# Shaping a minibinder against a Brucella phage protein

A methionine stands out at this target's binding site as the only helical residue among strands and loops. The target is a phage protein from Brucella, possibly just one domain of it, and the binder is a 90-residue minibinder. All structures and binding changes here are computed predictions, unconfirmed by measurement.

Target sequence: MTHVKTQIRNGVIEVLKALPDFASAHSASRMLRKFQSTDFPLAIVSVSENVAVSGANGTPGHRQLQRDMQISVTIGIHEETSDAEDTLDELSVLVEKTLAKPSSLGVGKLLFWRYNGSAEPTGQPTEDGLMLIQTLNFSCSVRTTDTDPTTII

Starting binder: SRKERMLRILNKQFTNKEFKYDGKTYRVDGKFEFKDGYLYAYLKVTDLDTGKSAKASVKFEAPKDPIAFFFLTGLVQVEVNNLAFKVERQ

The two are predicted to dock like this:
Amino acid sequence: MTHVKTQIRNGVIEVLKALPDFASAHSASRMLRKFQSTDFPLAIVSVSENVAVSGANGTPGHRQLQRDMQISVTIGIHEETSDAEDTLDELSVLVEKTLAKPSSLGVGKLLFWRYNGSAEPTGQPTEDGLMLIQTLNFSCSVRTTDTDPTTII
Amino acid sequence: SRKERMLRILNKQFTNKEFKYDGKTYRVDGKFEFKDGYLYAYLKVTDLDTGKSAKASVKFEAPKDPIAFFFLTGLVQVEVNNLAFKVERQ
């Protein structure tokens, strides 16, 4: 059994891996490893959690926790320069459309799923072209008990 | 030096910098230092309409090359977005 945060992160990674438009998809911890040009276009998924007791005061060990999740999807491309921003926009459309259906993540009941917008793209020239990244933000919430962070209830 | 260049880039991108999140305007104020083979980021994000803020400290292994540094700036942006999310929910 894995933490619900891990289930959400892996669900997003697997959905993005299934898209032919991405050569690879990874968790954020993989950014310590050097990437090859053939890894692009890539997606990097990070999930952050904020936990609150879900309003009802319960006995310790029997409380429900609401786990609010911030999901960040960073799209990275490395291309010849003239179309790179258009390619990034096209990949962003694909990610937004694909993740608009959170049931495809294969996780339990989400209280909601929301797209929160994107950061401005950033980039730098390389010897072989232009590298661009852009991070798209999503949020959701799940409930677990305070004794079991692995089961969405 | 390479470290000084990295700090200048991080400061330009993440110090006294306004950004939009979920239709609202925030400001990030980051401080960055290299110590003992790590890059430390001390981040504060403020909702400019309400004055509410949130802070975090994160550390990363110091990047060994420019591509690793570029992805590190992406990870800093993720932490900035997480702080905006926390501020929004206060």
């Amino acid at each position: 059994m894995t933490h619900v945060k891990t289930q959400i992160r892996n669900g997003v990674i697997e959905v993005l891996k299934a898209l032919p438009d991405f050569a690879s998809a990874h968790s954020a911890s993989r950014m310590l490893r050097k990437f090859q040009s053939t890894d692009f276009p890539l997606a990097i998924v990070s999930v952050s959690e904020n936990v609150a007791v879900s309003g009802a005061n319960g006995t310790p060990g029997h409380r429900q926790l609401q786990r609010d999740m911030q999901i960040s999807v960073t799209i990275g491309i490395h291309e010849e320069t003239s179309d790179a921003e258009d390619t990034l926009d096209e990949l962003s459309v694909l990610v937004e459309k694909t993740l608009a259906k959170p049931s495809s993540l294969g996780v339990g009941k989400l209280l909601f799923w929301r797209y929160n917008g994107s950061a401005e793209p950033t980039g730098q020239p390389t010897e072989d072209g232009l590298m661009l990244i852009q991070t798209l933000n999503f949020s959701c919430s799940v409930r677990t008990t305070d004794t079991d962070p692995t089961t969405i209830i | 030096s390479r470290k000084e260049r990295m700090l200048r880039i991080l400061n330009k991108q993440f110090t006294n910098k306004e950004f939009k999140y979920d239709g609202k305007t925030y400001r990030v104020d980051g401080k960055f230092e290299f110590k003992d083979g790590y890059l430390y980021a001390y981040l504060k994000v403020t909702d400019l309409d309400t004055g509410k803020s949130a802070k975090a400290s994160v550390k990363f292994e110091a990047p060994k090359d420019p591509i690793a540094f570029f992805f590190l700036t992406g990870l800093v942006q993720v932490e900035v977005n997480n702080l905006a999310f926390k501020v929004e929910r206060q």

Each variant makes replacements in the binder and is compared with the best design so far, initially the starting binder.

## 1. E61Y+Q77Y

Binder Glu61, on strand 4, touches target Leu32, while Gln77, on helix 2, touches target Ala119. Does E61Y+Q77Y make the binder stick better?

No, predicted binding is worse. No reliable bound arrangement emerges, and either tyrosine could be responsible. Both are dropped.

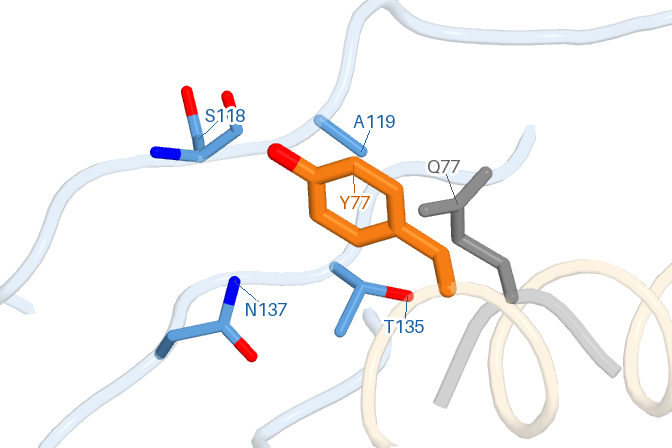
Q77Y near target Ala119, Thr135 and Asn137, with the old side chain gray, the new one orange and target residues blue. Throughout, dashed lines are the polar contacts of just the one model drawn; some don't hold up in repeat predictions, and the text doesn't count them.

## 2. E61S

Glu61 again starts against target Leu32. How does E61S alone alter recognition?

Predicted recognition worsens, and the binder's placement becomes uncertain. With tyrosine also faring poorly, though in a pair, glutamate's charge or shape may matter; its Leu32 contact hardly explains why. Glu61 stays.

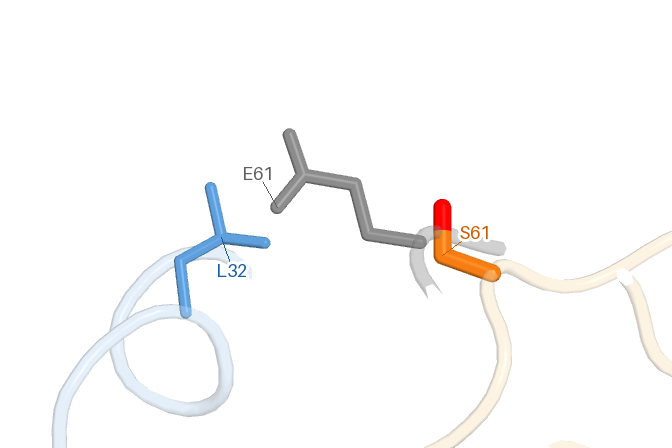
E61S beside target Leu32.

## 3. D22N+F71M+L75A

Binder loop residue Asp22 forms a salt bridge with target Arg114 and a backbone hydrogen bond with Asn116. On helix 2, Phe71 fills a hydrophobic patch including target Met31, Phe35, Phe40 and Ile44, and Leu75 touches Met31. Does binding get worse or better with D22N+F71M+L75A?

Much better, the prediction says. Asn22 loses the salt bridge but keeps the backbone bond, Met71 contacts target Phe35, Phe40, Leu42 and Ile44, and Ala75 has no lasting contact. Binder Asn81 and Asn82 gain hydrogen bonds to target Gln70. Flexible methionine may let the helix settle better, but no replacement can be credited alone. All three are carried forward.

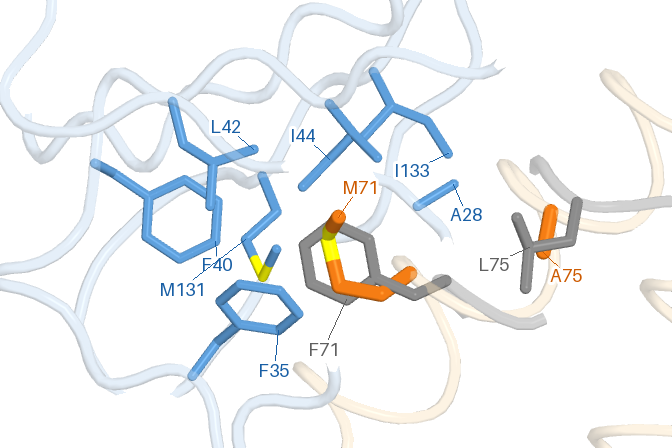
F71M+L75A near target Phe35, Phe40, Leu42 and Ile44.

## 4. D65I+V78F+F85V

Binder loop residue Asp65 grazes target Lys34. On helix 2, Val78 touches target Ser72, and Phe85 covers Asp68, Met69 and Gln70. Is D65I+V78F+F85V affinity-enhancing, affinity-reducing or affinity-neutral?

Strongly affinity-reducing, as modelled, with no dependable bound structure. A ring at 78 may crowd the target's strands, or valine at 85 may cover too little. The variant is discarded.

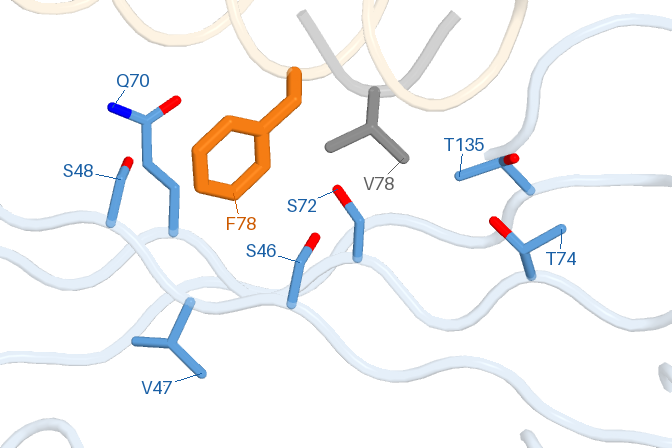
V78F near target Ser46, Ser48, Gln70 and Ser72.

## 5. Y21L+I67V+F85L

Binder Tyr21, on strand 1, hydrogen-bonds to target Gln70 and Asn116. Ile67, on helix 2, meets target Phe35, Phe40 and Met131, while Phe85 covers Asp68 through Gln70. Would binding suffer with Y21L+I67V+F85L?

Yes, it is expected to suffer badly, and the complex cannot be modelled convincingly. Leucine lacks tyrosine's hydroxyl, and all three side chains shrink, so lost bonding and packing are plausible causes. None is kept.

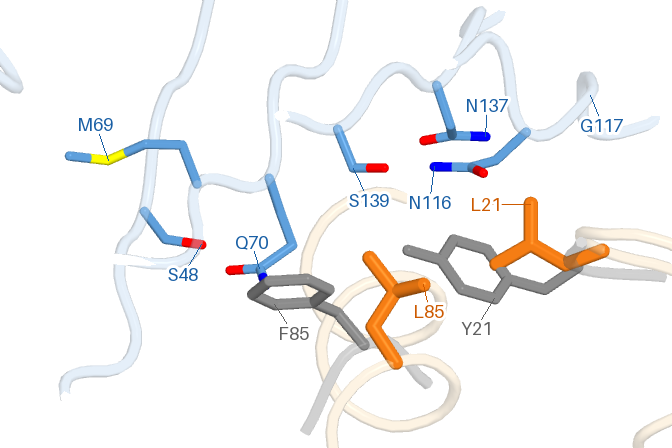
Y21L+F85L near target Met69, Gln70, Asn116 and Asn137.

## 6. F70H+F85K

Binder Phe70, on helix 2, lies across target Thr122, Gly123, Gln124, Met131 and Ile133, and Phe85 still covers Asp68 through Gln70. Does F70H+F85K help the binder stick?

No, computed binding is far worse, with no trustworthy placement. Both replacements put polar groups where hydrophobic rings lay, which probably weakens packing, even with target Asp68 near the lysine. Both phenylalanines stay.

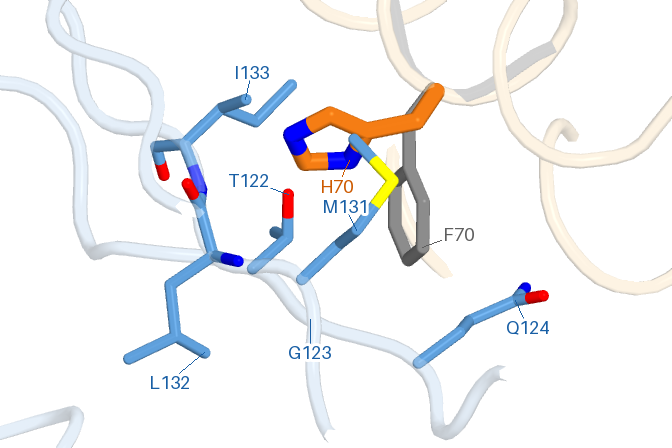
F70H laid onto the earlier design's pose, near target Thr122, Gly123, Gln124, Met131 and Ile133.

## 7. N81S

Binder Asn81, on helix 2, rests against target Asn137 and hydrogen-bonds to it, with a further bond to Gln70 involving backbone. What does N81S do to recognition?

Predicted recognition improves greatly. Ser81 retains only the Asn137 hydrogen bond, and binder Phe85 gains contact with target Ser139. A shorter polar side chain probably lets the helix sit more comfortably against the strands. This isolated replacement is carried forward.

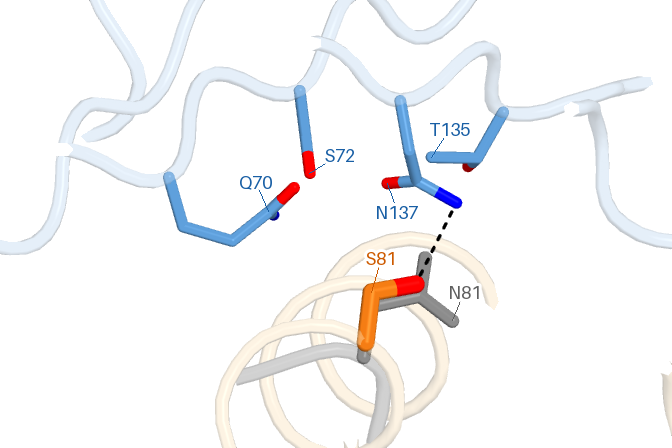
N81S near target Gln70, Ser72, Thr135 and Asn137.

## 8. A75Y

Binder Ala75 has no lasting contact with the target. Does binding get worse or better with A75Y?

Most likely neither, by prediction. Tyr75 reaches target Met31 and Leu32, and binder Phe60 also meets Leu32, but Met71 loses target Ile44. Gains and losses may cancel. Ala75 remains.

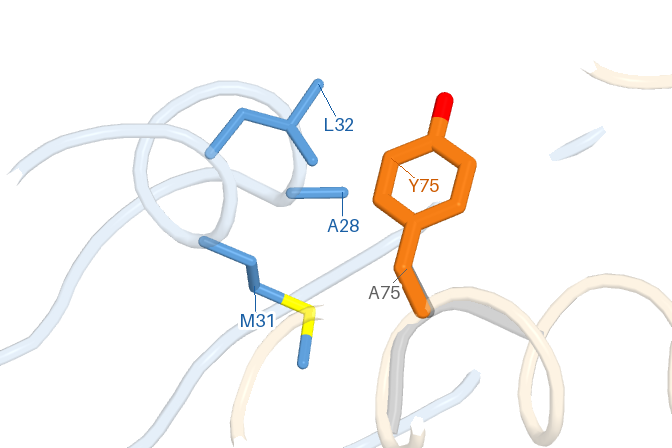
A75Y near target Ala28, Met31 and Leu32.

## 9. M6I+F60Y

Neither binder Met6, on helix 1, nor Phe60, on strand 4, consistently touches the target. How would you categorise the effect of M6I+F60Y on affinity?

Affinity-neutral in the model. The new side chains make no lasting contact either, which probably explains the result. Neither is adopted.

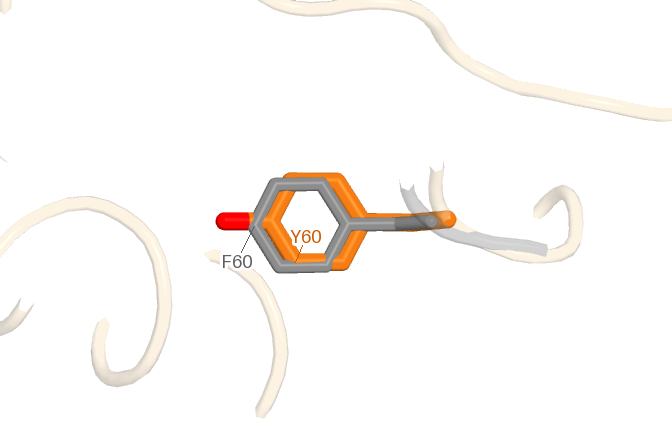
F60Y, with no target residue close enough to draw.

## 10. Q13R+T73I

Binder Gln13, on helix 1, touches target Thr122, and Thr73, on helix 2, brushes target Ile133. If Q13R+T73I were made, would binding suffer?

No, it is predicted to hold steady. Arg13 hydrogen-bonds to target Thr122 and the Glu120 backbone, and Ile73 meets Thr122, while binder Met71 loses target Leu42. The new contacts apparently bring no net benefit, and the pair is set aside.

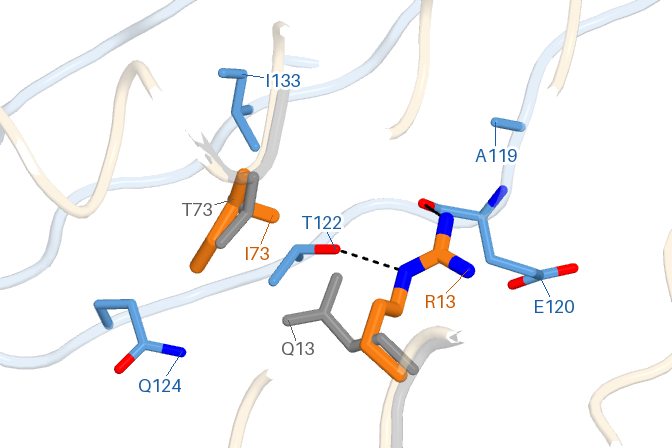
Q13R+T73I near target Glu120, Thr122 and Ile133.

## 11. N22D+R89S

Binder Asn22 touches target Arg114 and bonds backbone to backbone with Asn116. Arg89, on helix 2, forms a salt bridge with target Asp68. Does N22D+R89S make the binder stick better?

No, modelled binding is worse. Asp22 restores the Arg114 salt bridge, but Ser89 only skims target Asn50, and binder Phe85 loses target Ser139. Losing the Asp68 pairing may outweigh the restored bridge, though aspartate could itself be unhelpful. Both are dropped.

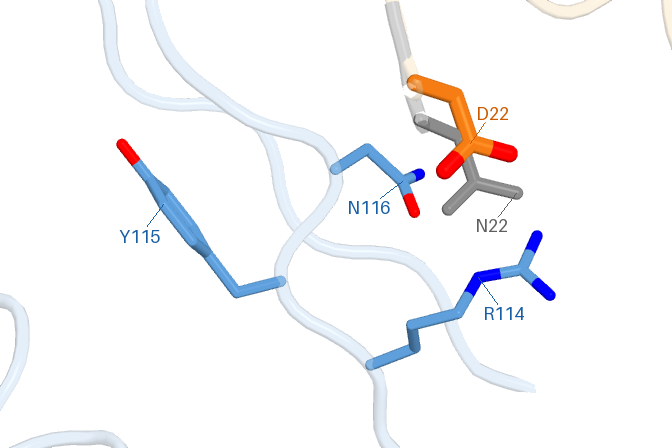
N22D beside target Arg114, Tyr115 and Asn116.

## 12. N22Y+G74H

Binder Asn22 lies against target Arg114 and Asn116, while Gly74, on helix 2, only just reaches target Thr74, Ile133 and Thr135. How does N22Y+G74H alter recognition?

Predicted recognition is essentially unchanged. Tyr22 preserves asparagine's contacts, including the backbone bond. His74 hydrogen-bonds to both target threonines and touches Met31 and Ile133, but binder Gln13, Phe70 and Met71 lose contacts. The ring may displace about as much as it adds. Neither replacement is kept.

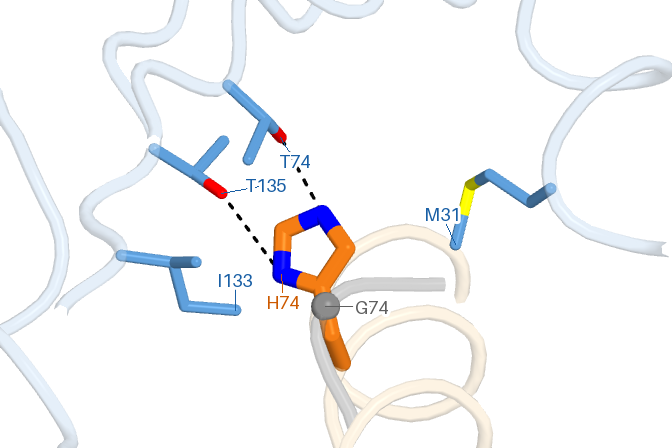
G74H among target Met31, Thr74, Ile133 and Thr135.

## 13. N22A+L72G+E88L

Binder Asn22 has its backbone bond to target Asn116. On helix 2, Leu72 has no lasting contact, and Glu88 forms a salt bridge with target Arg114. Is binding worse or better with N22A+L72G+E88L?

Worse, according to the prediction. The binder shifts: Ala22 scarcely reaches the target, Leu88 has no salt bridge, Gly72 grazes target Ala28, and binder Tyr21 loses its Asn116 bond. New contacts from helix 1 to target Gln124 apparently cannot compensate, and glycine may also loosen helix 2. The variant is discarded.

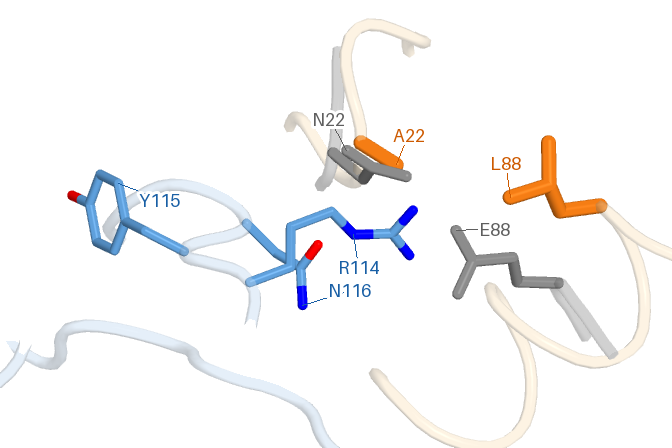
N22A+E88L near target Arg114, Tyr115 and Asn116.

## 14. Q13R+F69M

Binder Gln13 touches target Thr122, and Phe69, on helix 2, brushes target Gln124. Does Q13R+F69M enhance affinity, reduce it or leave it alone?

It enhances predicted affinity. Arg13 rests on target Glu120 and hydrogen-bonds to its backbone, while Met69 makes no lasting contact. Binder Phe60 and Ala68 gain target Leu32, and Asp65 gains Lys34, although Met71 loses Phe35 and Phe40. Q13R brought no gain alongside T73I, so the benefit may depend on the combination or on F69M acting indirectly. Both are carried forward.

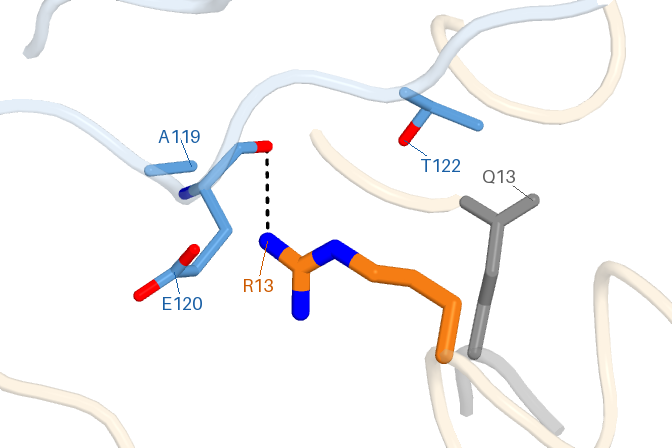
Q13R near target Ala119, Glu120 and Thr122.

## 15. L72I

In the best design so far, binder Leu72 now touches target Leu32. Would binding suffer with L72I?

Yes, it is expected to. Ile72 loses that contact, binder Ala68 also leaves Leu32, and Asp65 leaves target Lys34, while Met71 moves toward target Phe35 and Ile44. Isoleucine branches closer to the backbone and probably suits this helical position less well. Leu72 stays.

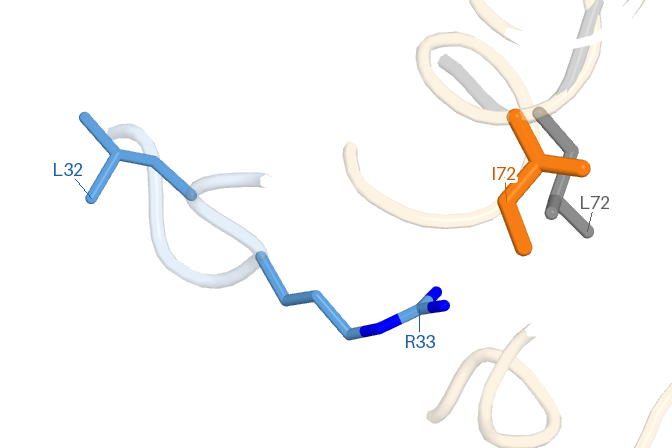
L72I near target Leu32 and Arg33.

## What this target wants

The best design overall is variant 14, carrying Q13R+D22N+F69M+F71M+L75A+N81S. Its interface is modelled with confidence, and its predicted binding is far better than the starting binder's.

Final binder: SRKERMLRILNKRFTNKEFKYNGKTYRVDGKFEFKDGYLYAYLKVTDLDTGKSAKASVKFEAPKDPIAMFMLTGAVQVEVSNLAFKVERQ

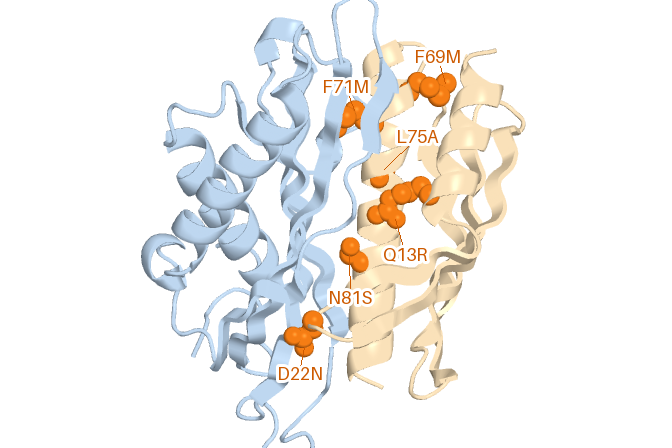
The final complex, with the target pale blue, the binder pale orange and side chains that differ from the start as orange spheres.

The predictions favor an interface carried by helix 2. Hydrophobic Ile67, Phe70 and Met71 gather around target Met131, Leu72 meets target Leu32, and aromatic Phe85 covers target Asp68 through Gln70. Position 81 favors a small hydrogen-bonding side chain facing target Asn137, the clearest isolated gain.

Around this core, the predictions favor Tyr21 bonding to target Gln70 and Asn116, a backbone bond from position 22 to Asn116, and Arg13 reaching target Glu120. Acidic Glu88 and basic Arg89 pair with target Arg114 and Asp68, respectively. Much of this evidence comes from combined replacements, so individual contributions remain uncertain.

The predictions argue against serine at 61, isoleucine at 72, and combinations that remove the rings at 21, 70 or 85 or the salt bridges at 88 and 89. Extra bulk at 74 or 75 adds contacts without a predicted gain in the variants tried.